Substitutions in a nanobody modelled against a fungal rhodanese domain-containing protein

The starting design was a nanobody (VHH) for which modelling found no reliable placement on its target, a rhodanese domain-containing protein from Pezizomycotina (possibly a single domain). All structures and binding effects were computed, not measured.

Target sequence: MATEAATPAPAQETPWHEAFPAPKTKAAGISRSEVLGWLKDAPKKTAAVDFVLVDLRKADHEGGTISTSINLPAQSLYPSIATLYAIFKQAGVKKVIWYCGSSLGRGTRASGWFADYILEKEGEGAAGIQSLVLEGGIKGWVRAGEEYVSQVVGYEASAWKSTESA

Starting nanobody: QVQLVESGGGLVQAGGSLRLSCAASGRTSRIYVMGWFRQAPGKERDIVAAIDYSGRYKYYADSVKGRFTISRDNAKNTVYLQMNSLKPEDTAVYYCNAEYDSYENDGEYESWGQGTQVTVSS

Computed backbone of the complex, before any changes:
């Protein structure tokens, strides 16, 4: 007879994102150097008007956030996708850039969800909102040098030092 | 809680190859990203590569693109880093990292391995 581990996996082992559909679209990546260029090109390229940065972190939202970001935790994002689209479209936003720690978990999921909604509402075609994922996330950003760190609001170096254990 | 054990480091001549492995154990069902970081003496720990749980999304640092390949075997909860065309600049301790969700604390966590040394001689 098979036996489970002595400390069995709790009924709460299901990943948070399994409550929601997997995204069908793989959103394009955008490099940190390109985003840095946009942040330094104000006022000609204005955050919250031309592009929006979305920081998807929740409990790990510490050590600062990339300048101009809004924080919308990925765990509660899916029900809000339609509303966010409506807000951003009304505001004239052209690019929405999603990130988290590495941008591979929450970042790819959120950007995919938003891209799926864009496709549903606008179809394949030109001039709509583009959903993008920031390659390397904020972990990559804060380790890319002084000019990147200078764009982190509330930067706390201690939060980015090696975390040797969970 | 998730435990990570790295293996596969060692000494190799420039131009050579190594394959790193990182096996995850414990409560692995909530892992959504695994990856590799490296730390050279006197430097901060830098991201090298990462892969999501589905394998659809991968990230590589610019310094390793085209030379390193990350992959995973979900049945074994193991991630691999194939490192080709190694350079002395790749010399570092390589750390495995896992990002996971803890439902109990409604937060997100990460775990690190103990590290494995990679030394590339010229």
């Amino acid at each position: 007879m098979a036996t489970e581990a002595a400390t069995p996996a709790p009924a709460q082992e299901t990943p948070w994102h399994e409550a929601f559909p997997a995204p069908k679209t793989k959103a394009a990546g955008i490099s940190r150097s390109e985003v840095l260029g946009w942040l330094k090109d104000a006022p000609k390229k204005t955050a919250a008007v031309d592009f929006v940065l979305v920081d998807l972190r929740k409990a790990d939202h510490e050590g600062g956030t990339i300048s101009t970001s809004i924080n919308l935790p990925a765990q509660s994002l899916y029900p809000s996708i339609a509303t966010l689209y409506a807000i951003f479209k009304q505001a004239g936003v052209k690019k929405v850039i999603w990130y988290c720690g590495s941008s591979l978990g929450r970042g790819t999921r959120a950007s995919g969800w938003f891209a799926d909604y864009i496709l549903e509402k606008e179809g394949e075609g030109a001039a709509g909102i583009q959903s993008l994922v920031l390659e390397g996330g904020i972990k990559g950003w804060v380790r890319a040098g002084e000019e990147y760190v200078s764009q982190v609001v509330g930067y706390e170096a201690s939060a980015w030092k090696s975390t040797e254990s969970a | 809680q998730v435990q990570l054990v790295e293996s596969g480091g060692g000494l190799v001549q420039a131009g050579g190859s190594l394959r790193l492995s990182c096996a995850a154990s414990g409560r692995t069902s909530r892992i959504y990203v695994m990856g590799w970081f490296r730390q050279a003496p006197g430097k901060e720990r830098d991201i090298v590569a990462a892969i999501d749980y589905s394998g659809r999304y991968k990230y590589y640092a610019d310094s390793v693109k085209g030379r390193f390949t990350i992959s995973r075997d979900n049945a074994k909860n193991t991630v691999y880093l194939q490192m080709n065309s190694l350079k002395p600049e790749d010399t570092a301790v390589y750390y495995c990292n896992a990002e996971y969700d803890s439902y109990e604390n409604d937060g997100e966590y990460e775990s690190w391995g103990q590290g494995t040394q990679v030394t590339v001689s010229s």

Each round altered the parent, the best design so far. Numbering is sequential along each chain, and residues are the nanobody's unless marked as the target's.

Round 1. R30K+Y32I+Y59H altered CDR1 and CDR2, where the old residues had no assignable contacts. Predicted affinity fell. The variant also lacked a settled position, so no contact explained the decline.

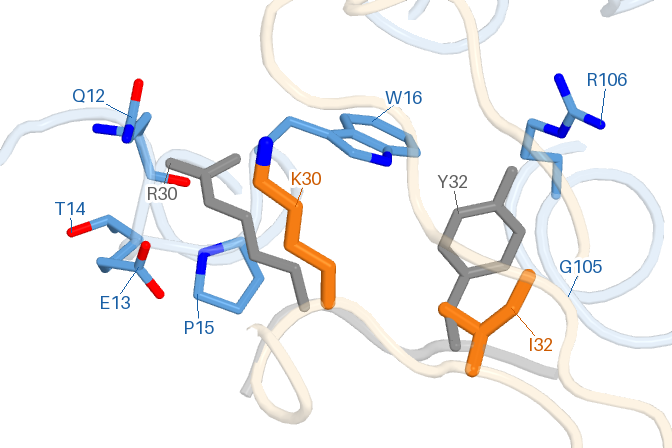
R30K+Y32I near target Gln12 to Trp16, Gly105 and Arg106, with old side chains gray, new ones orange and target residues blue. Only one of the repeated predictions is pictured each time, with dashes for its possible hydrogen bonds; a bond that most other predictions lack is treated as absent in the text.

Round 2. D52N+D101E replaced aspartates in CDR2 and CDR3, neither with a known partner. The variant was inferior by the score. Neutralizing one acid and lengthening the other left the placement uncertain.

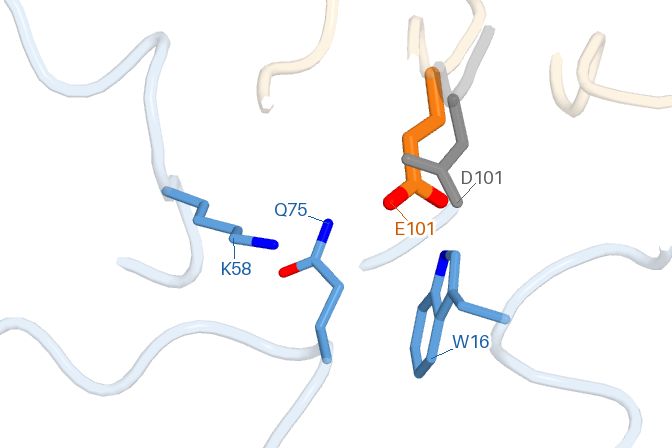
D101E with target Trp16, Lys58 and Gln75.

Round 3. V33R+Y100S changed a CDR1 valine and a CDR3 tyrosine, both without defined contacts. A weaker binder was expected. The added charge and smaller side chain brought no dependable binding mode.

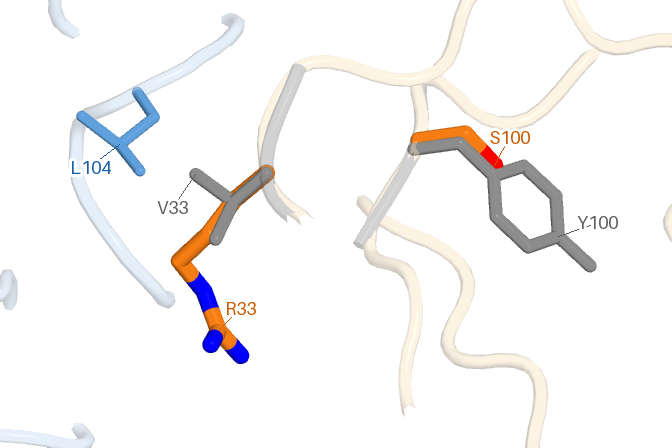
V33R+Y100S near target Leu104, with the old binder laid onto the new pose.

Round 4. R30E+Y53W reversed a CDR1 charge and enlarged a CDR2 ring, again without established contacts. Predicted affinity dropped. The complex remained too uncertain to suggest why.

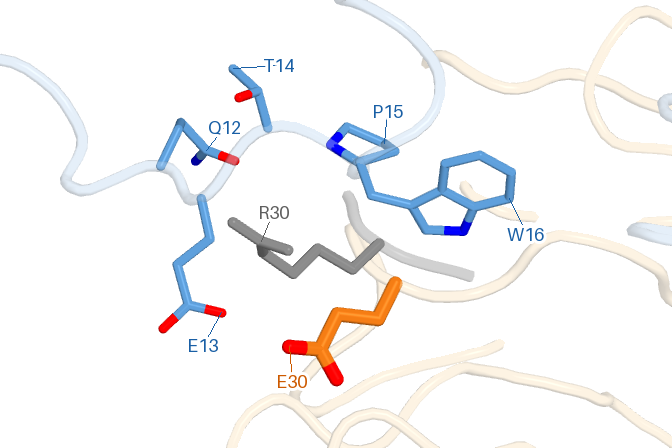
R30E beside target Gln12 to Trp16.

Round 5. R56M+G107F put hydrophobic side chains into CDR2 and CDR3, at positions with no identified partners. By the score, this design was inferior to the parent. It too could not be docked reliably.

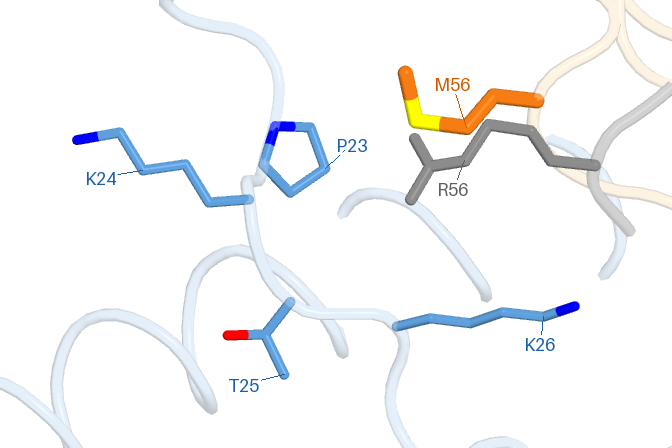
R56M beside target Pro23 to Lys26.

Round 6. Y32E+D106W+G107D changed CDR1 and CDR3 of the still unplaced parent. Predicted affinity rose sharply, and the variant became the parent. A defined pose emerged, with Glu32 lying against target Gly105 and forming a salt bridge with target Arg109. That charge pair may have helped anchor it. Trp106 and Asp107 made no persistent contacts but could have reshaped CDR3, so no single substitution could be credited.

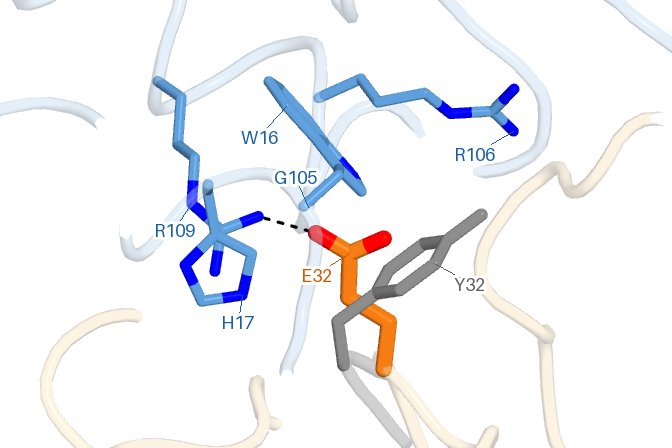
Y32E with target Trp16, His17, Gly105, Arg106 and Arg109.

Round 7. S29D+R30K changed CDR1, where Ser29 had no lasting contact and Arg30 formed a salt bridge with target Glu13. The variant was expected to bind more weakly. Lys30 kept the bridge, Asp29 grazed target Glu13 and Pro15, and CDR3 gained contacts with target Thr14 to Trp16. Repulsion between Asp29 and target Glu13 was possible, but the contacts gave no clear explanation.

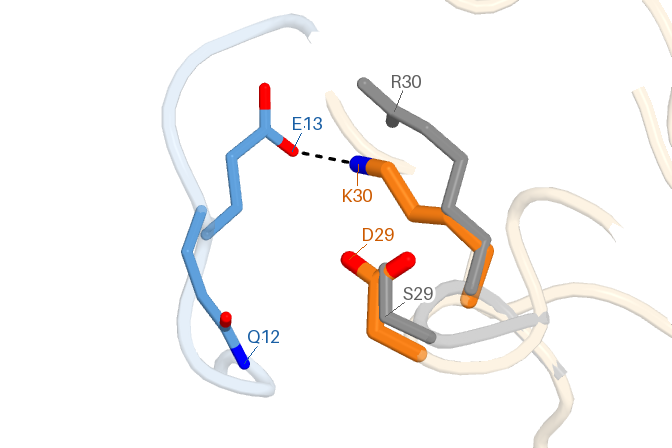
S29D+R30K with target Gln12 and Glu13.

Round 8. E32D+S102D altered Glu32, the partner of target Gly105 and Arg109, and CDR3 Ser102, which had a backbone hydrogen bond to target Gln75 and another bond to target Arg106. Predicted affinity declined. The shorter Asp32 kept the salt bridge but not the packing, Asp102 disengaged, and Tyr109 left target Ala59. These losses probably outweighed a new hydrogen bond from Asp101 to target Trp16.

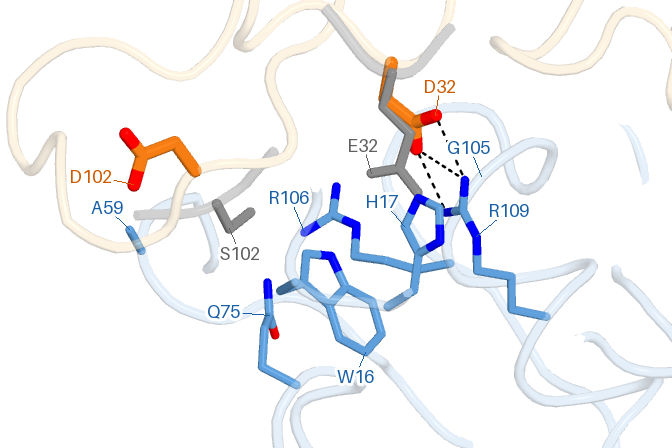
E32D+S102D with target Trp16, His17, Gln75, Arg106 and Arg109.

Round 9. E104Y+N105Y replaced, in CDR3, a glutamate that packed and paired with target Lys58 and an asparagine without stable contacts. The variant was far superior by the score and was carried forward. Tyr104 only brushed target Ala59, while Tyr105 rested on target Lys58, whose long side chain suits an aromatic neighbor. Tyr103 gained a backbone hydrogen bond to that lysine, and framework Phe37 met target Lys139. Broader packing plausibly outweighed the lost salt bridge.

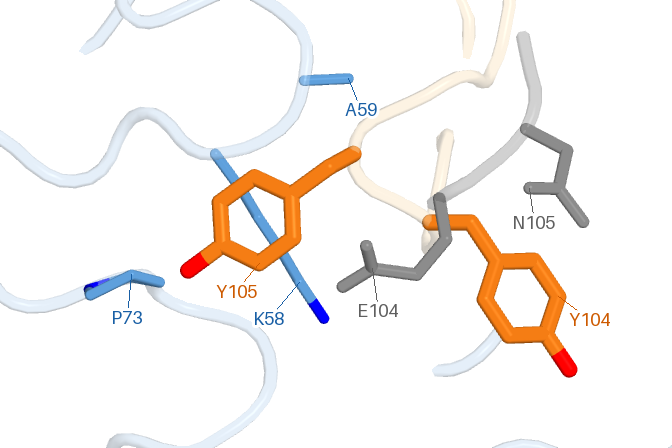
E104Y+N105Y with target Lys58, Ala59 and Pro73.

Round 10. R30F+A50S+S102N touched all three CDRs. Arg30 had skimmed target Gln12 and Pro15, Ala50 lay on target Leu104, and Ser102 had its backbone bond to target Gln75. Predicted affinity fell steeply. Phe30 packed along target Glu13 to Pro15 and Ser50 stayed on target Leu104, but Asn102 detached and the pose moved. Phe37 lost target Lys139 and Arg143, and Asn97 lost its hydrogen bond to that lysine, suggesting that local packing came at the expense of a distant patch.

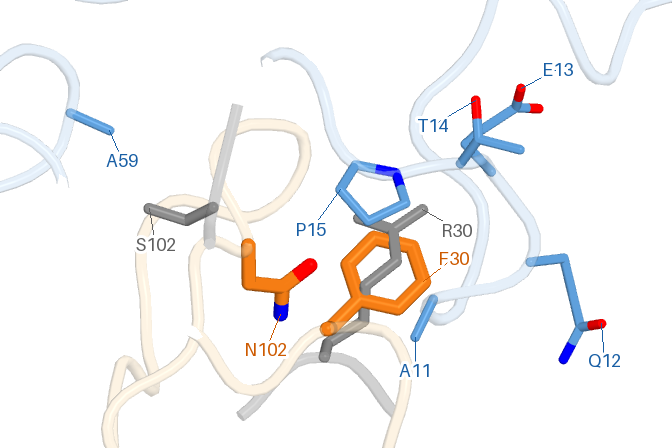
R30F+S102N with target Ala11 to Pro15 and Ala59.

Round 11. Y57D+S102D+Y105W replaced CDR2 Tyr57, which lay on target Lys26 and Thr108, along with Ser102 and Tyr105, the partners of target Gln75 and Lys58. A much weaker binder was expected. Asp57 gained a salt bridge to target Lys26, but Asp102 scarcely reached target Gln75 and Trp105 held no contact. Tyr103 lost target Trp16, Lys58 and Gln75, so a disturbed CDR3 was the likely cost.

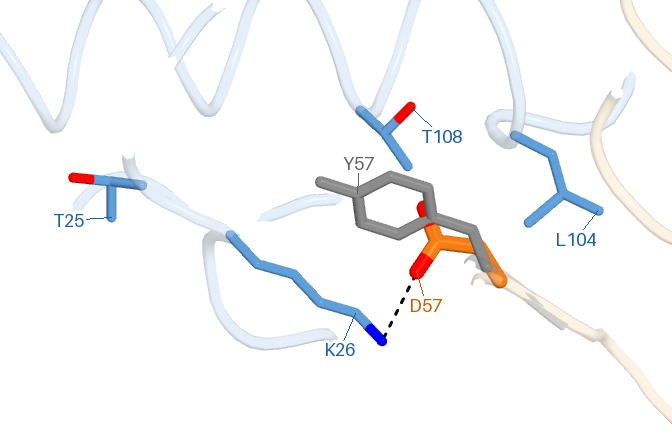
Y57D with target Thr25, Lys26, Leu104 and Thr108.

Round 12. D101Y+E108Y exchanged two CDR3 acids, Asp101, which lay on target Pro15, and Glu108, which had no regular partner. Predicted affinity rose, making this the new parent. Both tyrosines packed on target Trp16, and Tyr108 also hydrogen-bonded to it and lay against target Arg106. Aromatic rings probably covered the indole better than carboxylates could. The pose shifted: Tyr103 moved toward target Glu13 and Thr14, Ser102 released target Gln75, and framework Asp46 paired with target Arg32.

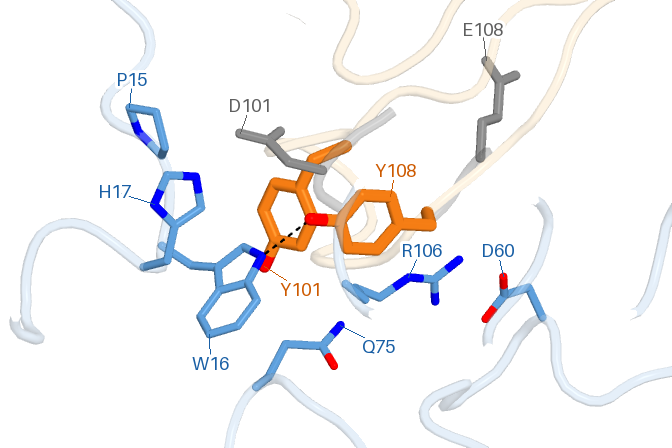
D101Y+E108Y with target Pro15, Trp16, His17, Asp60, Gln75 and Arg106.

Round 13. Y101L+Y108S replaced both tyrosines on target Trp16. The result was markedly inferior by the score. No trustworthy pose remained, consistent with at least one ring being needed there.

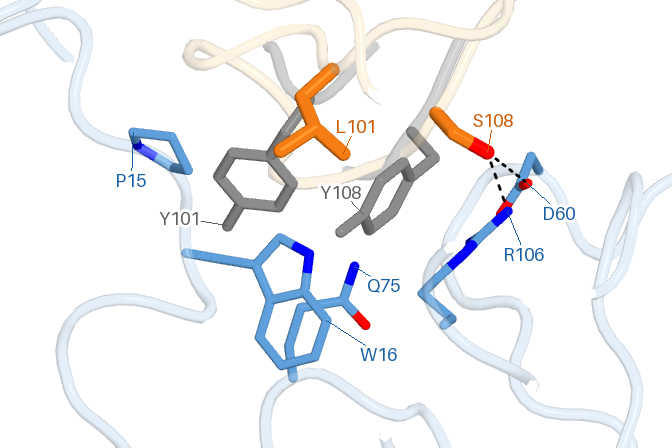
Y101L+Y108S with target Pro15, Trp16, Asp60, Gln75 and Arg106.

Round 14. S29H+E99Q changed Ser29, which just reached target Glu13, and CDR3 Glu99, which packed on target Gly101, hydrogen-bonded to target Ser102 and formed a salt bridge with target Lys139. Predicted affinity dropped greatly. The placement became uncertain again. Glutamine cannot form that salt bridge, a likely cause, although His29 may have contributed.

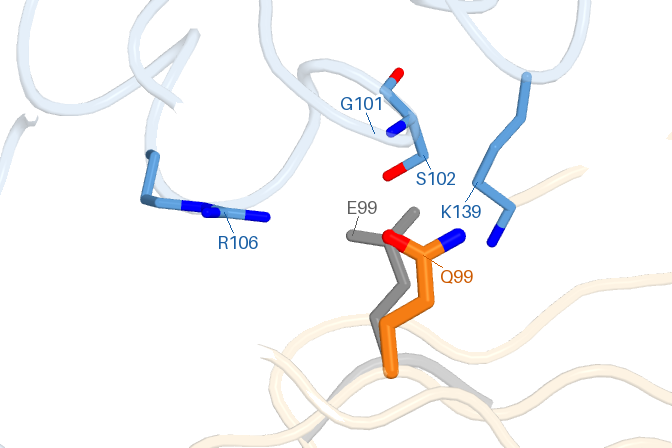
E99Q with target Gly101, Ser102, Arg106 and Lys139, with the variant laid onto the earlier design's pose.

Round 15. R30N+Y59F+Y108A altered Arg30, which lightly touched target Pro15, His17 and Glu18; Tyr59, which lay on target Leu104, Glu135 and Gly136; and Tyr108, the partner of target Trp16 and Arg106. The variant was expected to be a far weaker binder. Asn30 stayed peripheral and Phe59 kept its packing, but Ala108 touched only target Asp60. CDR3 rearranged, with Trp106 moving onto target Trp16. Loss of Tyr108 was the most plausible cause, though it was not tested alone.

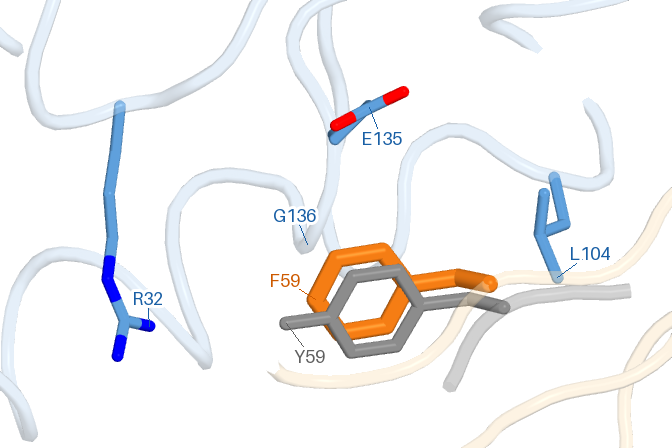
Y59F with target Arg32, Leu104, Glu135 and Gly136.

The best design came from round 12 and carried Y32E+D101Y+E104Y+N105Y+D106W+G107D+E108Y. It had a confidently modelled interface and far higher predicted affinity than the start.

Final nanobody: QVQLVESGGGLVQAGGSLRLSCAASGRTSRIEVMGWFRQAPGKERDIVAAIDYSGRYKYYADSVKGRFTISRDNAKNTVYLQMNSLKPEDTAVYYCNAEYYSYYYWDYYESWGQGTQVTVSS

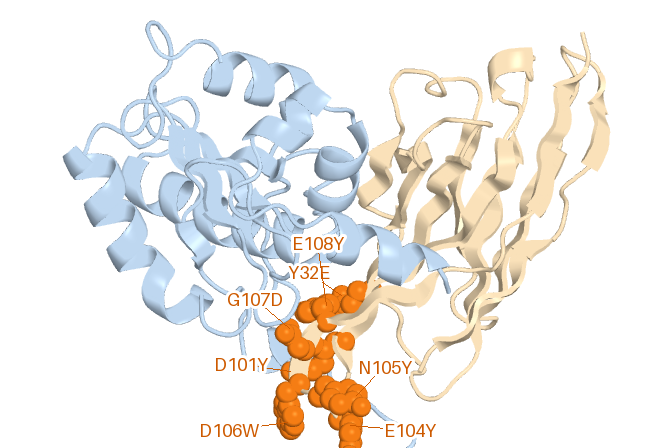
The final complex, with the target pale blue, the binder pale orange and side chains differing from the start as orange spheres.

The predictions favored an aromatic CDR3, with Tyr101 and Tyr108 on target Trp16 and Tyr103 along target Glu13 to Pro15. Beside these, Trp106 and Asp107 hydrogen-bonded to the target Lys58 to Asp60 loop. Target Lys139 suited acidic partners, supplied by Glu99 and Glu110, while target Leu104 took nonpolar packing from Val33, Ala50 and Tyr59. The framework also contributed: Phe37 and Trp112 covered target Arg143, and Glu44, Arg45 and Asp46 paired with target Lys161, Glu164 and Arg32, respectively. Glu32, Tyr104 and Tyr105 arrived in favorable rounds but were not among the final contacts.

Because substitutions came in groups, the cautions are inferences. The predictions argued against removing the rings at 101 and 108, neutralizing Glu99, replacing Ser102 with aspartate or asparagine, and gaining one local contact at the cost of the wider interface.